The target is an EthD family reductase from Pseudomonadota.

Target sequence: MGKTYTKRLGILRRKDGLTHEQFVDHWMNRHAPLCMKLPGLRRYSVNLVDRGRFPHFDYDGFSELWFDSEADLTAALQSEEGRTLLADLPNFAKDVSPILSVETQMLWP

Starting minibinder sequence: MTDEEKKEIIKVMKALFKNSLKNDEFKDLPPEEAEKILVERFKDEFEMMGVKDAEETIRKVFREVVKLN

This is the structural model for those sequences.
């Protein structure tokens, strides 16, 4: 079954002054719970980059958010939950690169 | 979008740009090149959030951040 989603990535750099542990703690225990409240969110994952093994990759992690359509993503971003989520970013990230894509699931469990 | 909602987005935008300007990738860039990158990176996202004049807003906020630094 080749289901497609509108997929948003947020590719993050850790805020100066935070340790790796502090960055992960904030993301998992503060930011991710806010993200899970987004209306229409179907799936959500957080991916932590192993900077020790991949020192040339200049980002610390990325999130993946799945929505049924771009309209659903837009509604989520314009919601109160979306604004609350956005407002939390500067607390633990110094930079974010938002990416919009369409995911086709070629081999899926 | 209410004025208060836009004010909240602008506050976050300022905080992100202040943090971004401390990155090594922007350290030696002329301000106009940094501005171009931030517009390209964020225009679509803020349009999707309801900021109808996103490019102009990003440029204005960036210039305020640079001016204060």
């Amino acid at each position: 079954m080749g289901k497609t989603y509108t997929k948003r990535l947020g590719i993050l750099r850790r805020k100066d002054g935070l340790t790796h542990e502090q960055f992960v703690d904030h993301w998992m225990n503060r930011h991710a719970p806010l993200c899970m409240k987004l209306p229409g969110l179907r799936r959500y994952s957080v991916n932590l980059v192993d900077r020790g093994r991949f020192p040339h990759f200049d980002y610390d992690g990325f999130s993946e958010l799945w929505f049924d359509s771009e309209a659903d993503l837009t509604a989520a971003l314009q919601s109160e939950e979306g604004r609350t989520l956005l407002a939390d970013l500067p607390n633990f990230a110094k930079d974010v690169s938002p990416i919009l894509s369409v995911e086709t699931q070629m081999l899926w469990p | 979008m209410t004025d208060e909602e836009k004010k909240e987005i602008i506050k976050v935008m300022k905080a992100l740009f202040k943090n971004s300007l401390k990155n090594d990738e922007f350290k030696d860039l002329p301000p106009e090149e940094a501005e171009k990158i931030l517009v390209e990176r964020f225009k679509d996202e803020f349009e999707m959030m309801g900021v109808k004049d996103a490019e102009e807003t990003i440029r204005k906020v960036f210039r305020e951040v640079v001016k204060l630094n």

Nothing here is measured in a lab: the structures are computed, and each effect is judged by how a prediction model rates the interface.

The first mutant is N19W+S20N+G50E. In binder helix 1, Asn19 hydrogen-bonds to the backbone of target Ala93 and rests against Lys94, while Ser20 hydrogen-bonds to the target's Lys94 backbone and Asp95. Gly50, in a binder loop, only grazes target Gln78. Computed binding goes down sharply, and the starting design remains the current lead. The mutant cannot be placed reliably on the target. Disrupted hydrogen bonds at positions 19 and 20 are a plausible cause, but the three mutations cannot be separated.

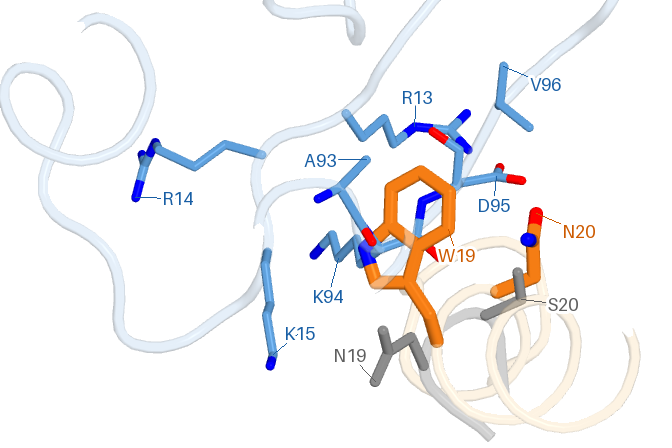
N19W and S20N laid onto the starting design's pose, with old side chains gray, new ones orange and target residues, including Ala93, Lys94 and Asp95, blue. In every panel, a dashed line is a polar contact in that particular model; the text counts only contacts that most of the models share.

M49A shortens a methionine in binder helix 2 that lies against target Leu86. Predicted affinity rises, and this mutant becomes the current lead. Ala49 only brushes target Gln78 and Leu86. Elsewhere, binder Asn19 gains contacts with target Lys15 and the Pro90 backbone, while binder Ile9 and Ser20 lose some of theirs. The smaller side chain may let the helices settle differently.

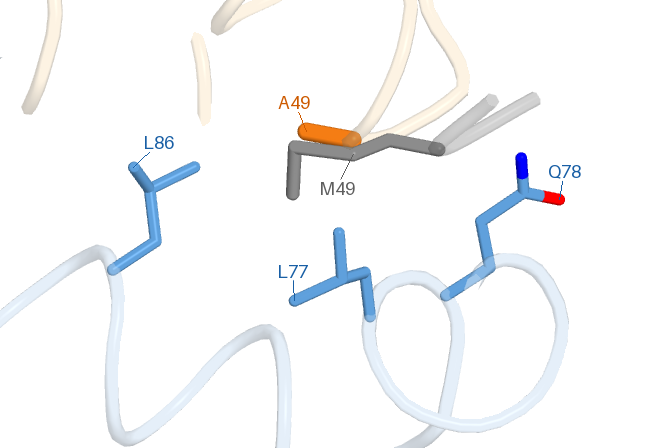
M49A beside target Leu77, Gln78 and Leu86.

E5H replaces a helix 1 glutamate that leans on target Arg83 and forms a salt bridge with it. The mutation is predicted to be harmful and is dropped. His5 still touches the arginine, but the bridge is gone. Histidine is mostly neutral, which suggests that the negative charge matters here beyond simple contact.

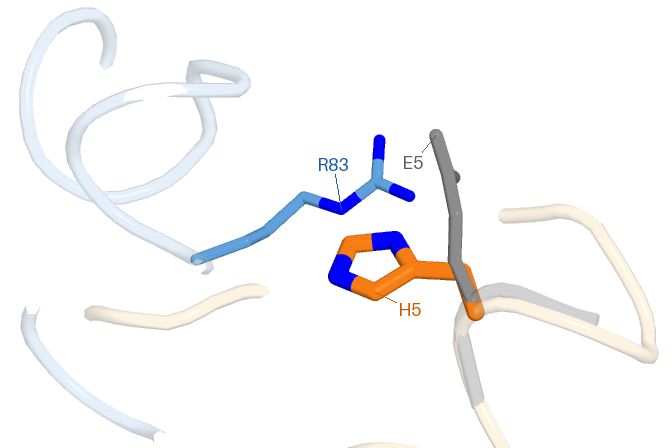
E5H with target Arg83.

In N23S+L38F+A49M, the binder's loop residue Asn23 starts out touching and hydrogen-bonding to target Lys94, Leu38 has no lasting target contact, and Ala49 skims target Gln78 and Leu86. Computed binding goes down, so none of these is kept. Ser23 stays against Lys94 without the hydrogen bond, Phe38 does not engage the target, and Met49 meets target Leu77 and Leu86. The result agrees with the earlier preference for alanine at 49, though the lost hydrogen bond could also account for it.

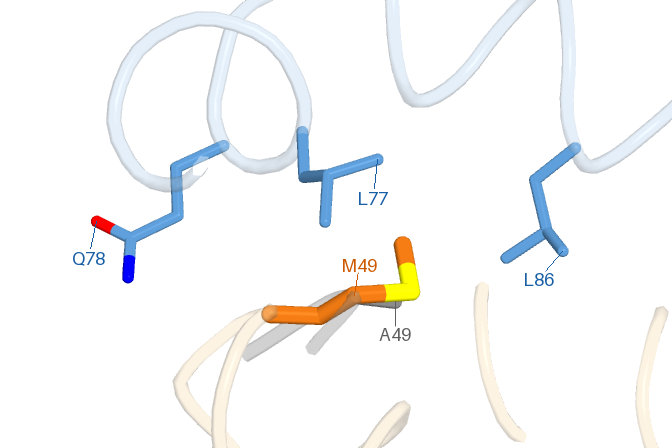
A49M near target Leu77, Gln78 and Leu86.

L16M+F42H+D44F spans both binder helices. Leu16 sits against target Leu89 and Pro90, Phe42 against target Asp95, and Asp44 against target Pro98. Predicted affinity rises, and all three mutations pass into the current lead. Met16 retains Pro90, His42 makes only glancing contacts, and Phe44 spreads over Pro98, Ile99 and Leu100 on a target strand. Binder Ser20 also regains a backbone-to-backbone hydrogen bond with target Lys94. Covering a hydrophobic stretch with an aromatic ring in place of a carboxylate is an attractive explanation, but no mutant isolates it.

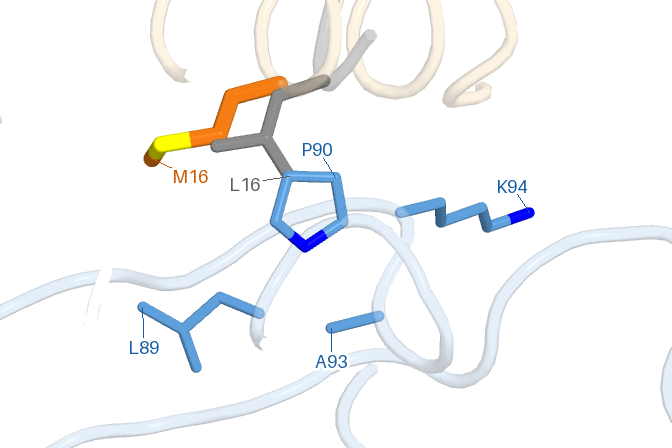
L16M with target Leu89, Pro90, Ala93 and Lys94.

R41K exchanges one positive residue for another in helix 2. Binder Arg41 forms a salt bridge with target Asp95 and both touches and hydrogen-bonds to Ser97. The swap is predicted to be harmless but brings no clear gain, so arginine stays. Lys41 reproduces these interactions and also reaches target Pro98. Either long, positive side chain seems able to do the job.

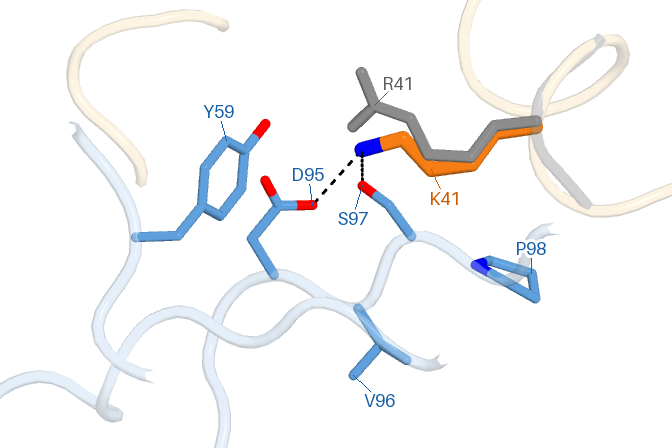
R41K alongside target Asp95, Ser97 and Pro98.

N19D turns an amide into an acid of nearly the same shape. In the current lead, Asn19 hydrogen-bonds to the backbone of target Pro90 and Ala93 and rests on Lys94. Predicted affinity falls steeply, and the mutation is discarded. Asp19 gains a salt bridge to target Lys15 but loses the backbone bonds, and the bridge from binder Arg41 to target Asp95 also disappears. Asparagine can donate hydrogen bonds to backbone carbonyls, whereas aspartate cannot. Those bonds probably position the binder in a way the new charge pair cannot replace.

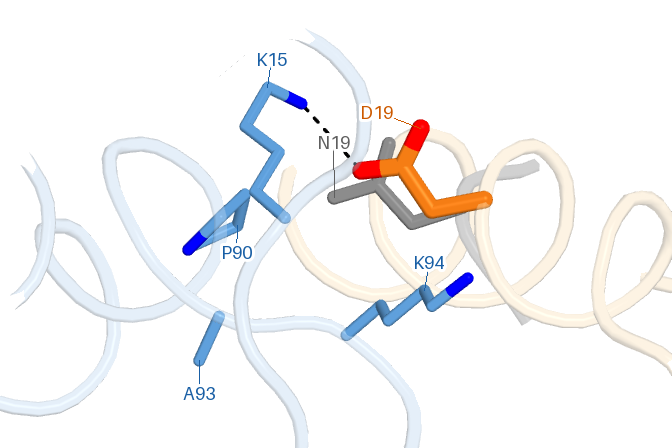
N19D among target Lys15, Pro90, Ala93 and Lys94.

E45M removes a charge from helix 2, where binder Glu45 pairs with target Arg8 and lies against Pro98. Computed binding goes down by a large margin, so glutamate is retained. Met45 touches target Leu86 and Pro98 but cannot form the salt bridge, and neighbouring binder Phe44 loses its hold on target Pro98 and Ile99. The charge pair likely anchors this part of the helix.

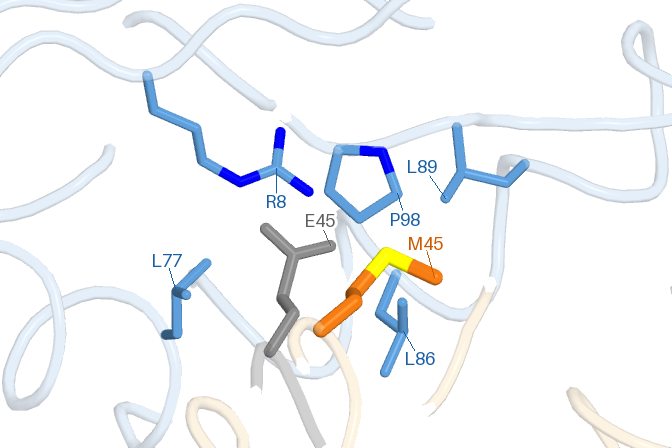
E45M with target Arg8, Leu86 and Pro98.

N23S now appears alone, in a background where binder Asn23 rests against target Arg13. The mutation is predicted to be harmful, and the current lead stands. Ser23 touches target Lys94 instead, while binder Arg41 loses its hydrogen bond to target Ser97 and binder Phe44 loses part of its packing. Serine may be too short to hold the loop in the same place. This also cautions against blaming the earlier N23S+L38F+A49M result on methionine alone.

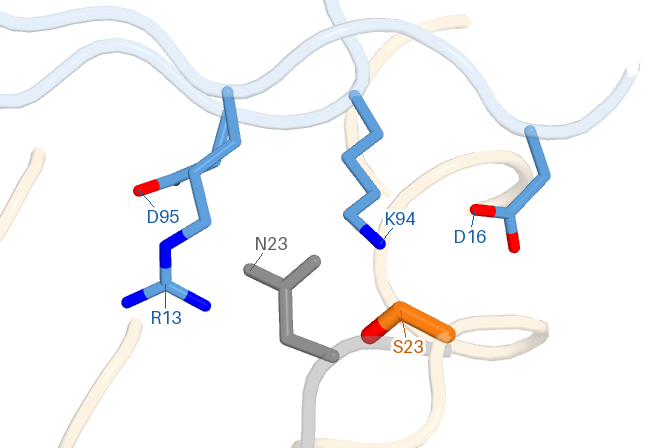
N23S near target Arg13, Lys94 and Asp95.

V12I adds one carbon to a helix 1 side chain that contacts target Leu86, Ala87 and Pro90. Computed binding goes up, and Ile12 joins the current lead. It stays on Leu86 and Ala87, while binder Glu8 and Ile9 come against target Arg83, Glu8 with a salt bridge. The benefit may be indirect, with the larger residue adjusting the helix so that its neighbours engage the arginine.

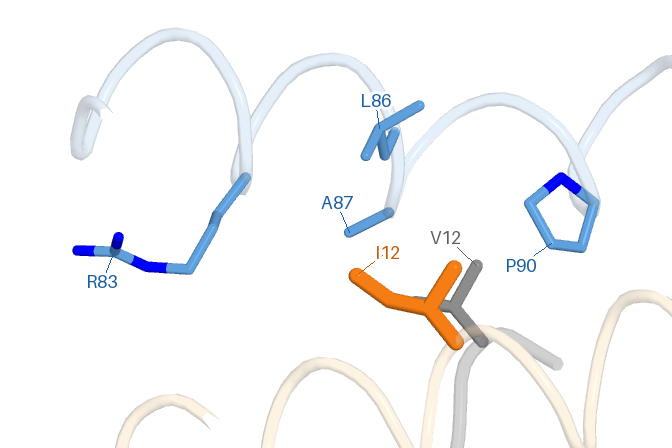
V12I beside target Arg83, Leu86, Ala87 and Pro90.

K27I alters a binder loop lysine that has no persistent contact with the target. Predicted affinity is essentially unchanged, and the mutation is not carried forward. Ile27 likewise finds no partner, which probably explains why so different a side chain matters so little.

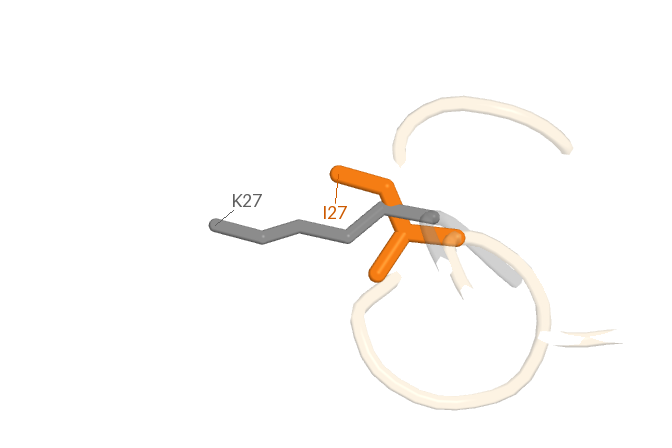
K27I, with no target residue near enough to be drawn.

E5K+I9V+R41K involves two binder residues that touch target Arg83, the salt-bridging Glu5 and Ile9, along with Arg41, which pairs with target Asp95 and rests on Ser97. Predicted affinity falls, leaving the current lead in place. Lys5 puts a positive charge next to Arg83, Val9 scarcely reaches that arginine, and Lys41 keeps the Asp95 bridge. Since R41K alone is neutral in an earlier background, repulsion and lost packing around Arg83 are the likelier causes.

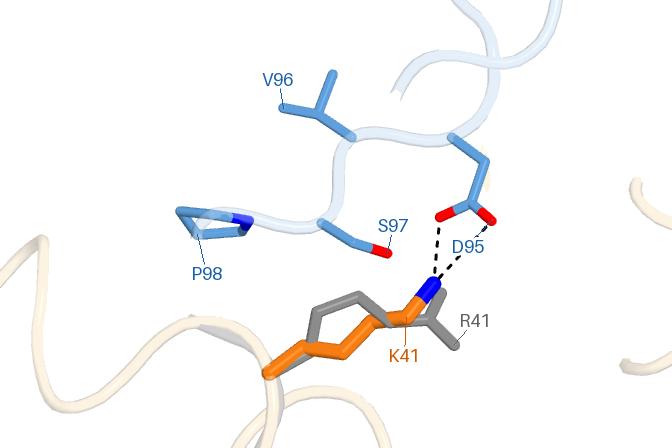
R41K with target Asp95, Val96, Ser97 and Pro98.

A15G removes the methyl group that binder Ala15 sets against target Pro90. Computed binding goes down, and alanine stays. Gly15 hardly meets the proline, and binder Met16 loses contact with target Leu89. Even this small piece of hydrophobic packing appears to count, and glycine's flexibility may also destabilize helix 1.

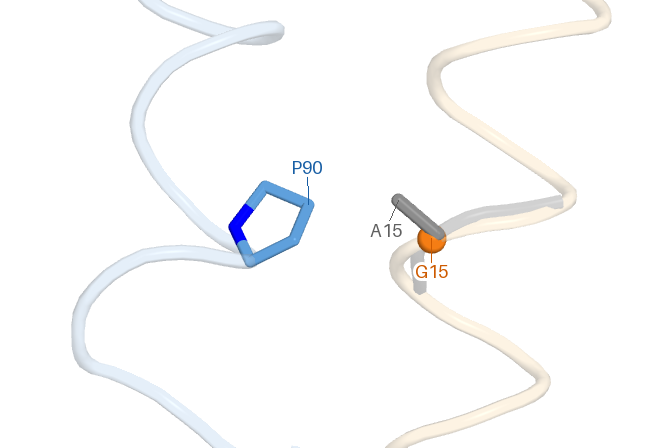
A15G next to target Pro90.

R41F puts an aromatic ring in place of the binder arginine that bridges to target Asp95 and lies on Ser97. The mutation is predicted to be very harmful and is rejected. No dependable binding arrangement emerges, so there are no new contacts to interpret. Either the lost charge or the ring's bulk could be responsible.

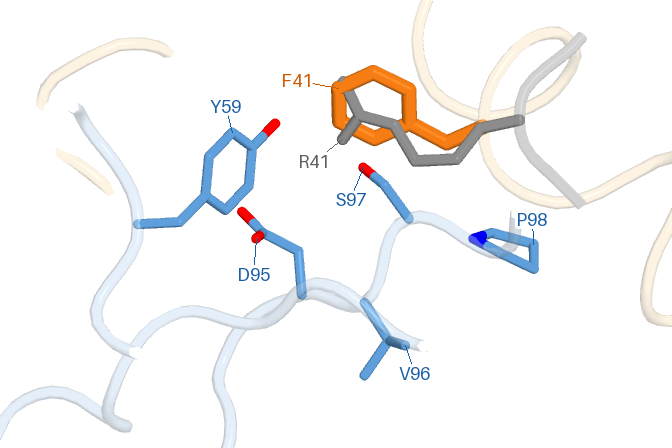
R41F with target Tyr59, Asp95 and Ser97.

M16I+K22A+R41I changes binder Met16, which contacts target Leu89 and Pro90, binder Lys22, which just grazes target Asp16, and binder Arg41, the partner of target Asp95 and Ser97. Predicted affinity falls a long way, and the current lead is unchanged. Ile16 keeps only Pro90, Ala22 remains marginal, and Ile41 brushes the target strand without a salt bridge. Binder Glu8 and Ile9 also let go of target Arg83. The missing charge at 41 is a likely contributor, although the other mutations may share the blame.

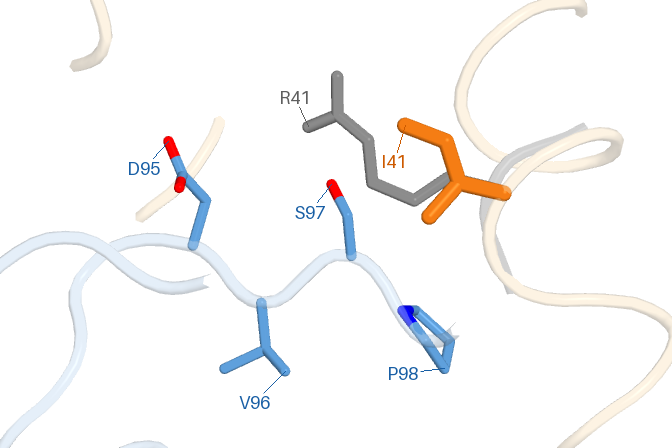
R41I alongside target Asp95, Val96, Ser97 and Pro98.

R41A trims the same arginine to a methyl group, removing the atoms that reach target Asp95 and Ser97. Computed binding goes down sharply, so Arg41 is kept. This mutant has no reliably predicted position on the target. Alanine is small, so excess bulk cannot explain the whole series. Lysine is tolerated while every mutant with an uncharged residue here fares far worse, which points to the Asp95 salt bridge.

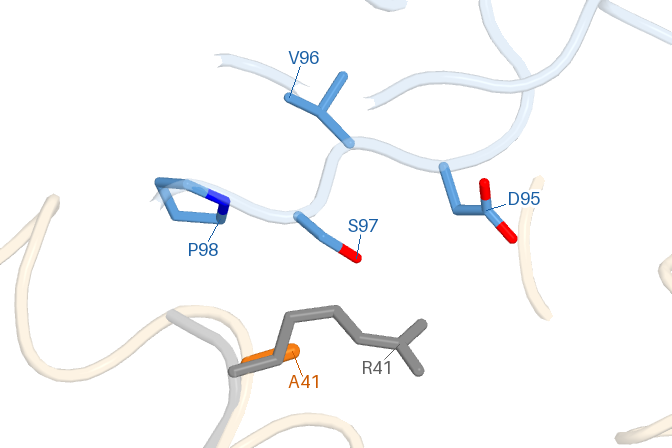
R41A with target Asp95, Val96, Ser97 and Pro98.

The best design overall is the lead reached with V12I, carrying V12I+L16M+F42H+D44F+M49A. Its computed binding is far better than that of the start, and its interface is predicted with confidence.

Final sequence: MTDEEKKEIIKIMKAMFKNSLKNDEFKDLPPEEAEKILVERHKFEFEMAGVKDAEETIRKVFREVVKLN

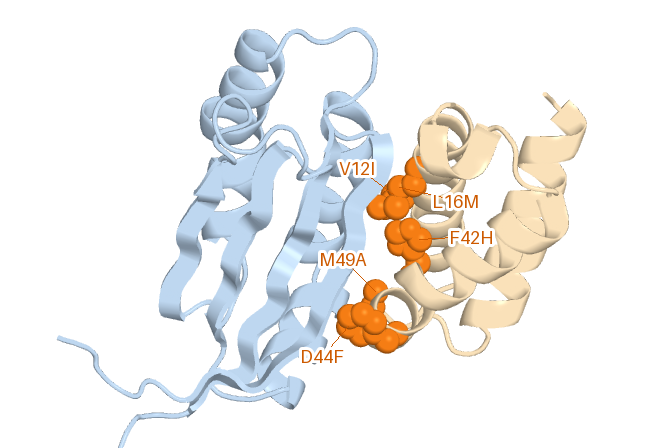
The whole final complex, with the target pale blue, the binder pale orange and the side chains that differ from the start as orange spheres.

Against this target, the predictions favor a binder that combines hydrophobic packing with well-placed charge pairs. Binder position 41 needs a positive side chain, arginine or lysine, for target Asp95, and position 45 favors glutamate for target Arg8. Target Arg83 is best met by glutamate at binder position 5, with Glu8 and Ile9 alongside. Asparagine is preferred at binder position 19, where it donates hydrogen bonds to the target backbone beside those made by Ser20, and at 23, where it bonds to target Arg13.

For packing, the predictions favor isoleucine at binder position 12 against target Leu86 and Ala87, alanine at 15 against target Pro90, and alanine over methionine at 49. Binder Met48 lies along the target helix bearing Leu73 and Leu77, though it is never varied. Binder Phe44 covers target Pro98 to Leu100, but its predicted benefit is established only together with Met16 and His42. The changes to avoid are removing the charge at 5, 41 or 45, placing an acid at 19, shortening 15 or 23, and probably setting a positive residue beside target Arg83.